# A nanobody at the glutamate pocket of a bacterial immunity protein

A glutamate sits at the rim of an otherwise greasy pocket, placing a negative charge beside phenylalanines and an isoleucine. This mostly helical site belongs to our target, a bacterial Immunity protein 63 domain-containing protein.

Target sequence: MNSHSLSEIKREIEQIGRRLGCPRNCLPTFGFSEDFGCPHIEVNASGLHYVVVERGVELERKTTHDLNDLLYIVFEAVTFSMAGDYELKHRIPGQDSRRILFRRQLELLGSVDADWVTRLRQDQHKILACNPFNDGVESAR

Starting nanobody: QVQLQESGGGLVQAGGSLRLSCAASGSILSRAWVGWYRQAPGKQREFVAISSGKLTVYAGSVKGRFTISRDNAKNTVYLQMNSLEPEDTAVYYCNVFRRYINYWGQGTQVTVSA

Predicted starting complex, target first:
Amino acid sequence: MNSHSLSEIKREIEQIGRRLGCPRNCLPTFGFSEDFGCPHIEVNASGLHYVVVERGVELERKTTHDLNDLLYIVFEAVTFSMAGDYELKHRIPGQDSRRILFRRQLELLGSVDADWVTRLRQDQHKILACNPFNDGVESAR
Amino acid sequence: QVQLQESGGGLVQAGGSLRLSCAASGSILSRAWVGWYRQAPGKQREFVAISSGKLTVYAGSVKGRFTISRDNAKNTVYLQMNSLEPEDTAVYYCNVFRRYINYWGQGTQVTVSA
């Protein structure tokens, strides 16, 4: 059923992580959970799974049969984490942090795959439609 | 549905210490940026401390005196505040940023008397 082994997926993810300059621990683990909200990859007859576990509870499971889709799921999360830390180092007081974060995330993902950039831009647009940028940190009701 | 509730505020003399806690509903803190902000009377809310778990940043005015931490098992964020000064008087707000969404608590008052 699966044309992709866990070892193959691990190599692909690690190769892309190196191209991104991904910090240690940004990547998922493969075939086992570290708990603590860290993602891991499972491969079985049901498909390719991106899984998040915290305190023994499965918080998230995204299943696909398409390796490219799995890689996007992984690297959308990886680039979000990298862009968030970048934004924190470059924070502009009084500005919605997502302005820098979203721009940086697109830049990072663009170094890997142009089609993923198009997909991410659409996803960011959907988020902003429901949660527009809000400059000034006074939005605590 | 995420809810944040701060506690541990109060009145303290200058030079004293307080520890703020922020209890989060659900398993929200994994893969999240957690932070503390404060708002003094007549001023805009300002950043105090933010942590991604790997990276921690403090406002210059509190660096070396305040420490942010988290206990994901208890789903709780902390702010240890030492060597408090009257200028630290403010309402302190807990913040969690996860999956592109900001969540805010209701705030807890900290008052530092001379």

Residues are numbered sequentially along each chain, without an antibody numbering scheme. Every structure and outcome here is computed, so effects on binding are plausible predictions rather than measurements.

The glutamate is the target's E76, and the nanobody's CDR3 loop puts Y100 beside it. CDR2 lies against the target's D85 and L88, while CDR1 reaches from that helix to a strand carrying the target's E54. Each trial alters the reference, meaning the best design so far, and every change is to the nanobody.

## The pocket and the neighbouring helix

Q: What happens with L55I in CDR2 and Y100H in CDR3?

A: The pair underperforms the reference in silico by a wide margin. I55 keeps leucine's contacts with the target's D85, L88 and K89. H100 still rests against the target's F80, F102 and I127, but loses tyrosine's hydrogen bonds to E76 and Q105, perhaps because it is shorter. A new salt bridge from the nanobody's K54 to the target's D85 does not make up the difference.

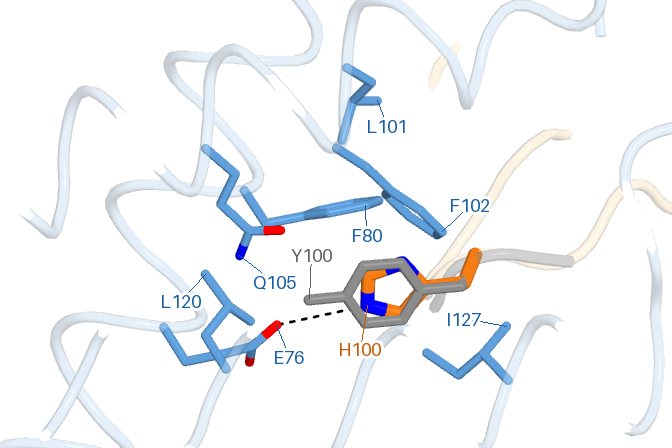
Y100H, with the old side chain in gray, the new one in orange and target residues including E76, F80 and Q105 in blue. The close-ups each come from a single predicted structure, whose polar contacts are dashed; the description keeps to bonds found in a majority of the models.

Q: How do R31K, L55R and Y100F fare, one in each CDR?

A: They underperform badly in silico, and no reliable binding pose emerges. Phenylalanine lacks the hydroxyl that tyrosine offers the target's E76 and Q105. Meanwhile, R55 brings a positive charge near the target's K89, and K31 shortens a side chain that lay against its G37 and V52. Any of these could contribute.

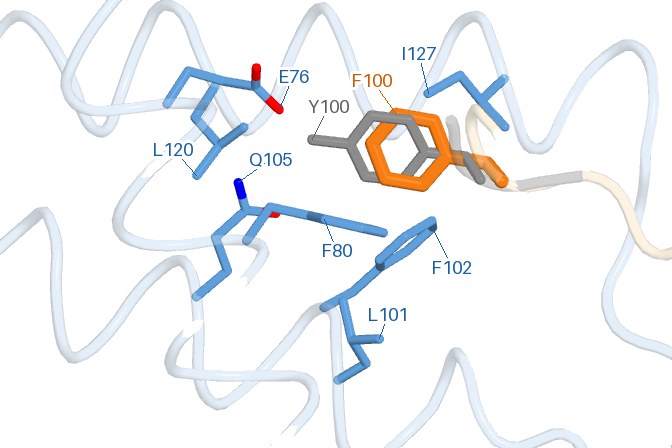
Y100F among the target's E76, F80, F102 and Q105.

Q: What does L55I do alone?

A: It ties with the reference in silico and is not kept. Isoleucine covers the same target residues as leucine: D85, L88 and K89. Since this swap is tolerated, Y100H becomes the likely cause of the first trial's drop.

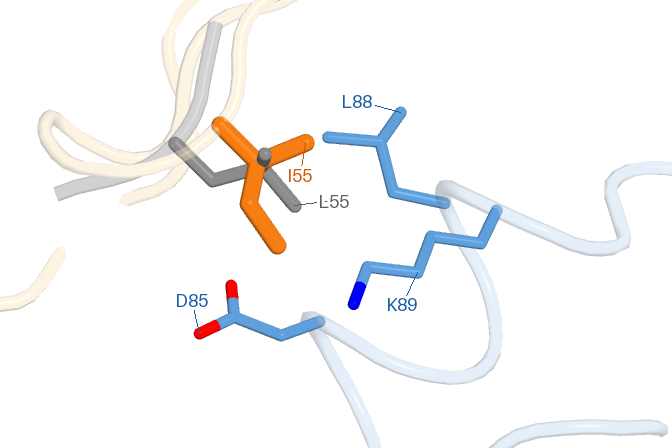
L55I beside the target's D85, L88 and K89.

## CDR3 and its surroundings

Q: What about S30I in CDR1, with F97D and Y100H in CDR3?

A: This variant heavily underperforms in silico and cannot be placed with confidence. Isoleucine cannot make serine's hydrogen bond to the target's E54. Aspartate puts a charge where phenylalanine lay against the target's F80, R98 and L101. With the suspect H100 also present, the blame cannot be divided.

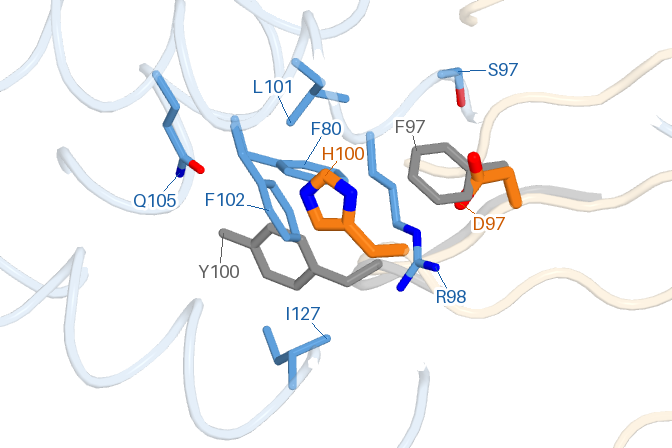
Y100H and F97D near the target's F80, R98, L101 and Q105, with the variant laid onto the earlier design's pose.

Q: Where do I28S in CDR1 and F97L in CDR3 lead?

A: Together they outperform the reference in silico, and both are carried forward. I28 had no steady contact, whereas S28 hydrogen-bonds to the target's E54. The smaller L97 lets go of the target's L101 but still meets its F80 and R98. The added hydrogen bond is an appealing explanation, though neither change is tested alone.

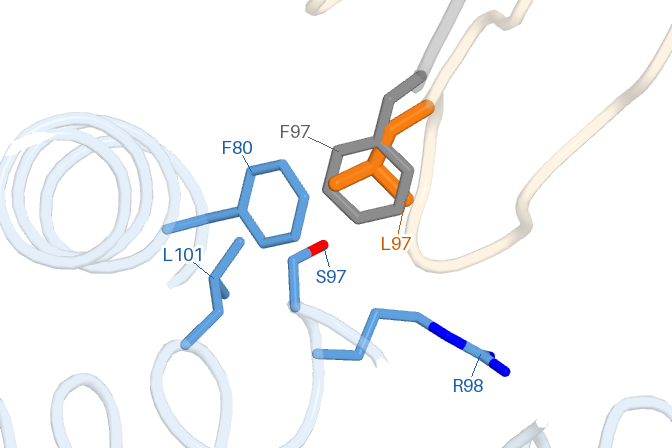
F97L beside the target's F80, S97, R98 and L101.

Q: What comes of K54H and Y58F in CDR2, plus Y100P?

A: In silico the trio underperforms severely, leaving no trustworthy pose. K54 only grazed the target, and Y58 made no steady contact. Y100, however, filled the pocket and also hydrogen-bonded through its backbone to the target's R98. Proline cannot reach as far and constrains the loop, making it the leading suspect.

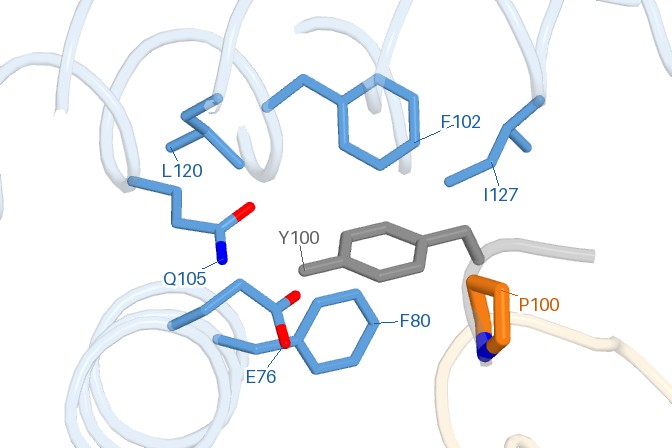
Y100P with the target's E76, F80, F102 and I127.

Q: And N102H, further along CDR3?

A: This single change outperforms in silico and joins the reference. Asparagine only brushed the target's D96 and R98. Histidine hydrogen-bonds to D96 and S97 and lies against R98, while the nanobody's I50 picks up contact with the target's R91. A ring that offers both polar atoms and a flat face seems to suit this spot.

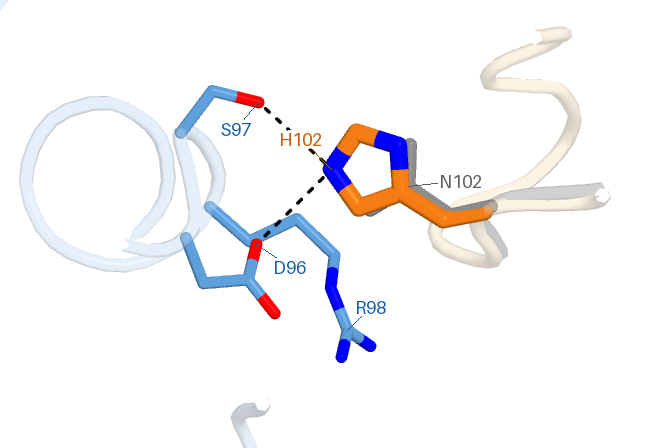
N102H beside the target's D96, S97 and R98.

Q: What follows from K54R in CDR2, with R98K and Y100K in CDR3?

A: The result is roughly level in silico, so the reference stays. K100 gives up the hydrogen bond to the target's Q105 but forms a salt bridge with E76, its carbon chain running along F80, F102 and I127. Lysine can apparently serve both sides of the pocket's chemistry.

R54 keeps a salt bridge to the target's D85 and adds a hydrogen bond to the backbone of S81. The nanobody's residue 98 makes no steady contact in either form, and its S30 loses the bond to the target's E54.

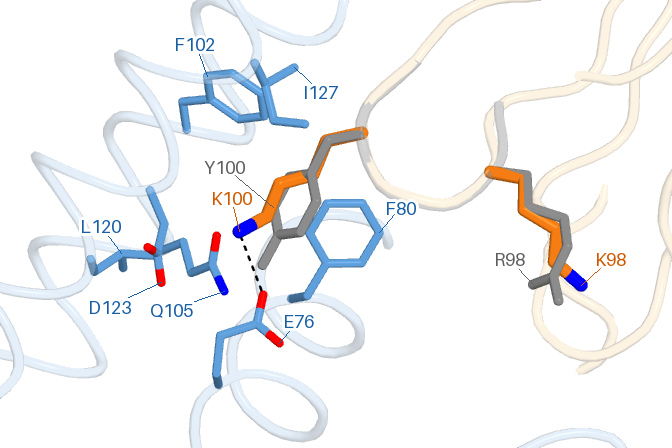
Y100K and R98K, with target residues including E76, F80, F102 and I127.

Q: How does the design respond to I50D in CDR2 and L97E in CDR3?

A: It underperforms sharply in silico, and its position on the target becomes uncertain. I50 lay against the target's L88 and R91, and L97 against its R98. Those arginines might look like partners for acids, but they also offer nonpolar stems, and burying a carboxylate there is probably costly.

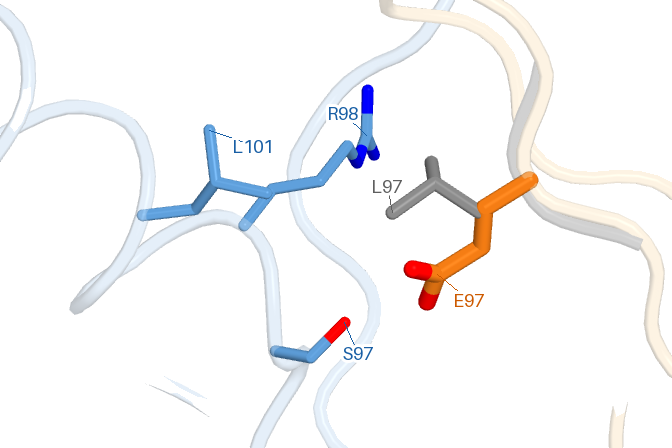
L97E near the target's S97, R98 and L101, with the variant laid onto the earlier design's pose.

## CDR1, from helix to strand

Q: What is the effect of W33S?

A: It underperforms by a long way in silico. Tryptophan covered the target's F80, S81, G84 and L88, and serine holds no steady contact. The nanobody's S52 also loses its bond to the target's D85, and V57 comes away from L88. A tiny polar residue may leave too little nonpolar bulk to support the neighbouring CDR2 contacts.

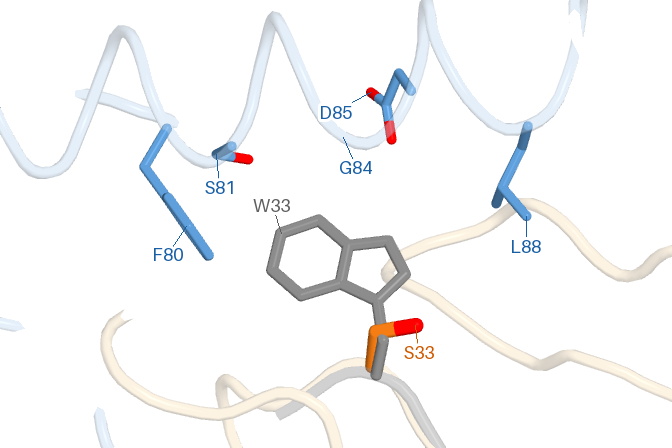
W33S facing the target's F80, S81, G84 and L88.

Q: What about S30R and R31L, together with R99G in CDR3?

A: The combination underperforms in silico, plainly though less drastically. R30 trades a hydrogen bond with the target's E54 for one with the backbone of F36, and the nanobody's S28 loses E54 too. L31 gives up arginine's contacts with the target's Y50 and V52, while G99 forfeits a salt bridge to its E60. These polar losses probably add up.

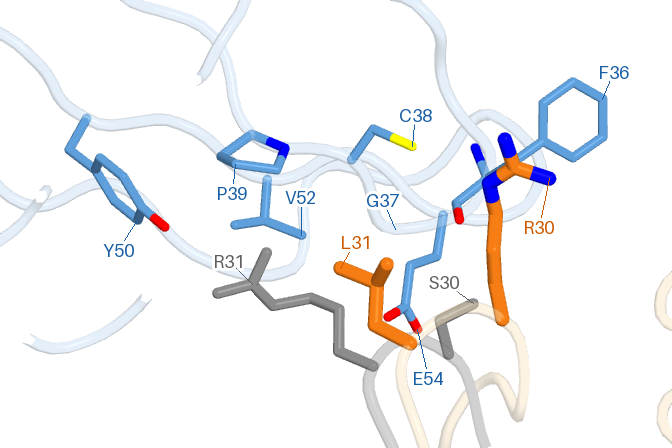
S30R and R31L near the target's F36, Y50, V52 and E54.

## Around E76 and D85

Q: How does Y100D fare by itself?

A: In silico it underperforms greatly. Aspartate still touches the target's F80, F102 and I127 and keeps the backbone bond to R98. But the hydrogen bonds to E76 and Q105 are gone, and a negative charge now sits near E76. Repulsion is a likely contributor, and the nanobody's S52 also loses its bond to the target's D85.

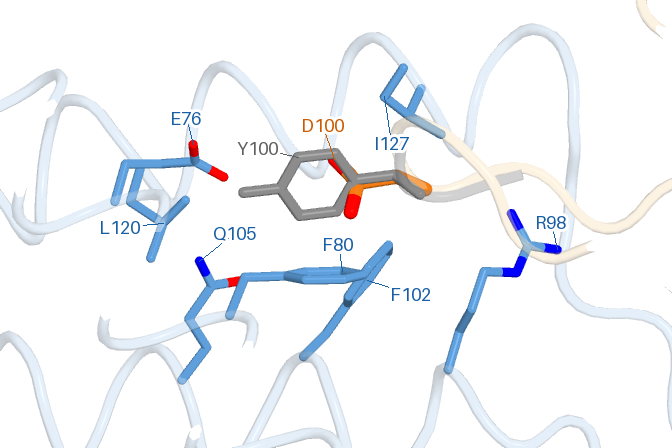
Y100D among the target's E76, F80, F102 and I127.

Q: What do S52Y in CDR2 and Y100F do together?

A: They underperform steeply in silico, with no dependable pose. Tyrosine may be too large for the place where serine hydrogen-bonded to the target's D85, and phenylalanine has no polar group for its E76. Y100F has appeared only alongside other changes, so its own cost is uncertain.

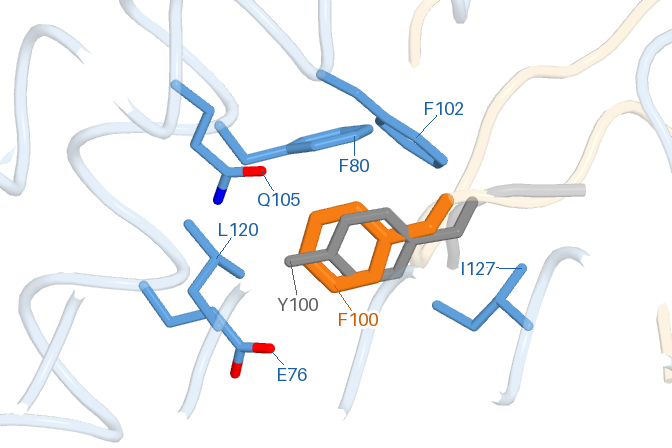
Y100F beside the target's E76, F80, F102 and Q105.

Q: What happens with R31G, L55V and H102E, spread across the CDRs?

A: The set underperforms the reference by far in silico, and the pose is unresolved. Glycine removes the side chain that met the target's Y50 and V52, and valine has less reach toward its L88 and K89. Glutamate replaces histidine beside the target's D96, where it could be repelled. Their separate effects are unknown.

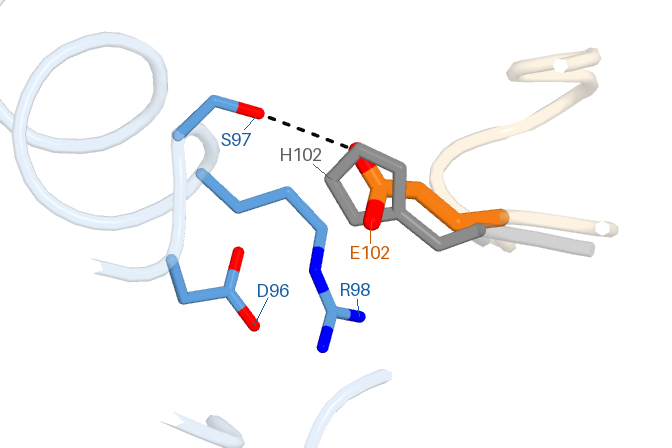
H102E near the target's D96, S97 and R98.

Q: Where do W33I, K54R and Y100K leave the design?

A: They outperform in silico, and all three enter the reference. K100 again pairs with the target's E76 while lining the pocket. R54 holds the salt bridge to the target's D85 and hydrogen-bonds to both the backbone and side chain of S81. The nanobody's I101 gains contact with the target's I127.

I33 only skims the target's G84, L88 and L101, although it keeps more nonpolar bulk than serine did. K54R and Y100K earlier gave a tie when combined with R98K, so the contacts do not fully explain the gain, and no single change can claim it.

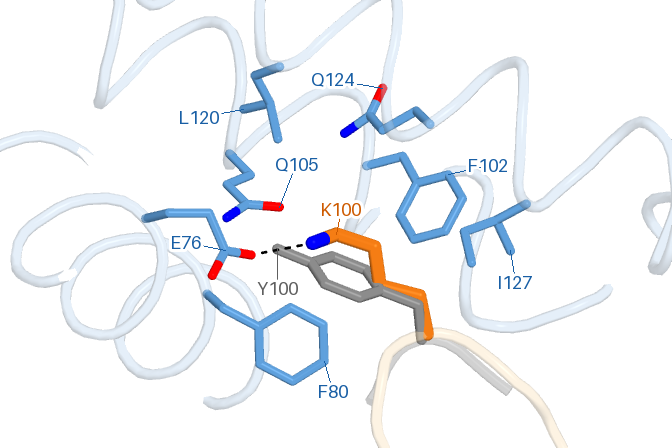
Y100K among the target's E76, F80, F102 and I127.

## What this target wants from a binder

The best design overall carries I28S, W33I, K54R, F97L, Y100K and N102H. It far outperforms the starting nanobody in silico, with a confidently predicted interface.

Final nanobody: QVQLQESGGGLVQAGGSLRLSCAASGSSLSRAIVGWYRQAPGKQREFVAISSGRLTVYAGSVKGRFTISRDNAKNTVYLQMNSLEPEDTAVYYCNVLRRKIHYWGQGTQVTVSA

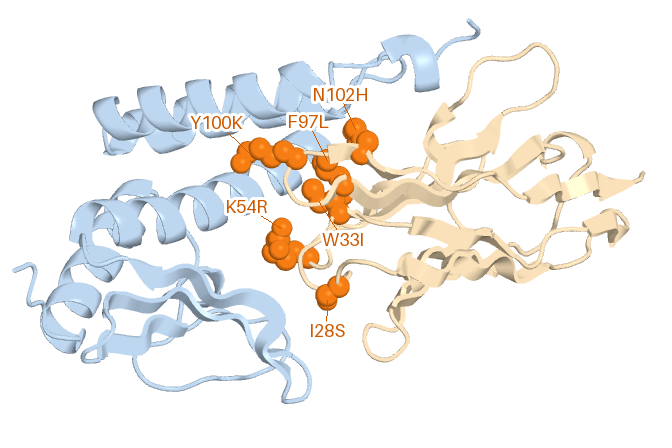
The final complex, with the target in pale blue, the nanobody in pale orange and side chains that differ from the start as orange spheres.

At nanobody position 100, the predictions favor a long side chain that lies along the target's F80, F102 and I127 and offers E76 a hydrogen bond donor or positive charge. Tyrosine and lysine both fit. At 102 they favor histidine, facing the target's D96, S97 and R98.

Around the target's D85, the favored design has a small serine at 52 and arginine at 54. Nonpolar residues at 50, 55, 57 and 97 cover the target's L88, F80 and nearby arginine and lysine stems. Position 33 accepts tryptophan or, in the final combination, isoleucine. On the strand side, serines at 28 and 30 meet the target's E54, and arginine at 31 meets its Y50 and V52.

The predictions argue most directly against aspartate at 100 and serine at 33, with histidine at 100 close behind. Acids at 50, 97 or 102, proline or phenylalanine at 100, a bulky residue at 52 and replacing arginine at 31 also look unpromising, though that evidence comes only from combined changes.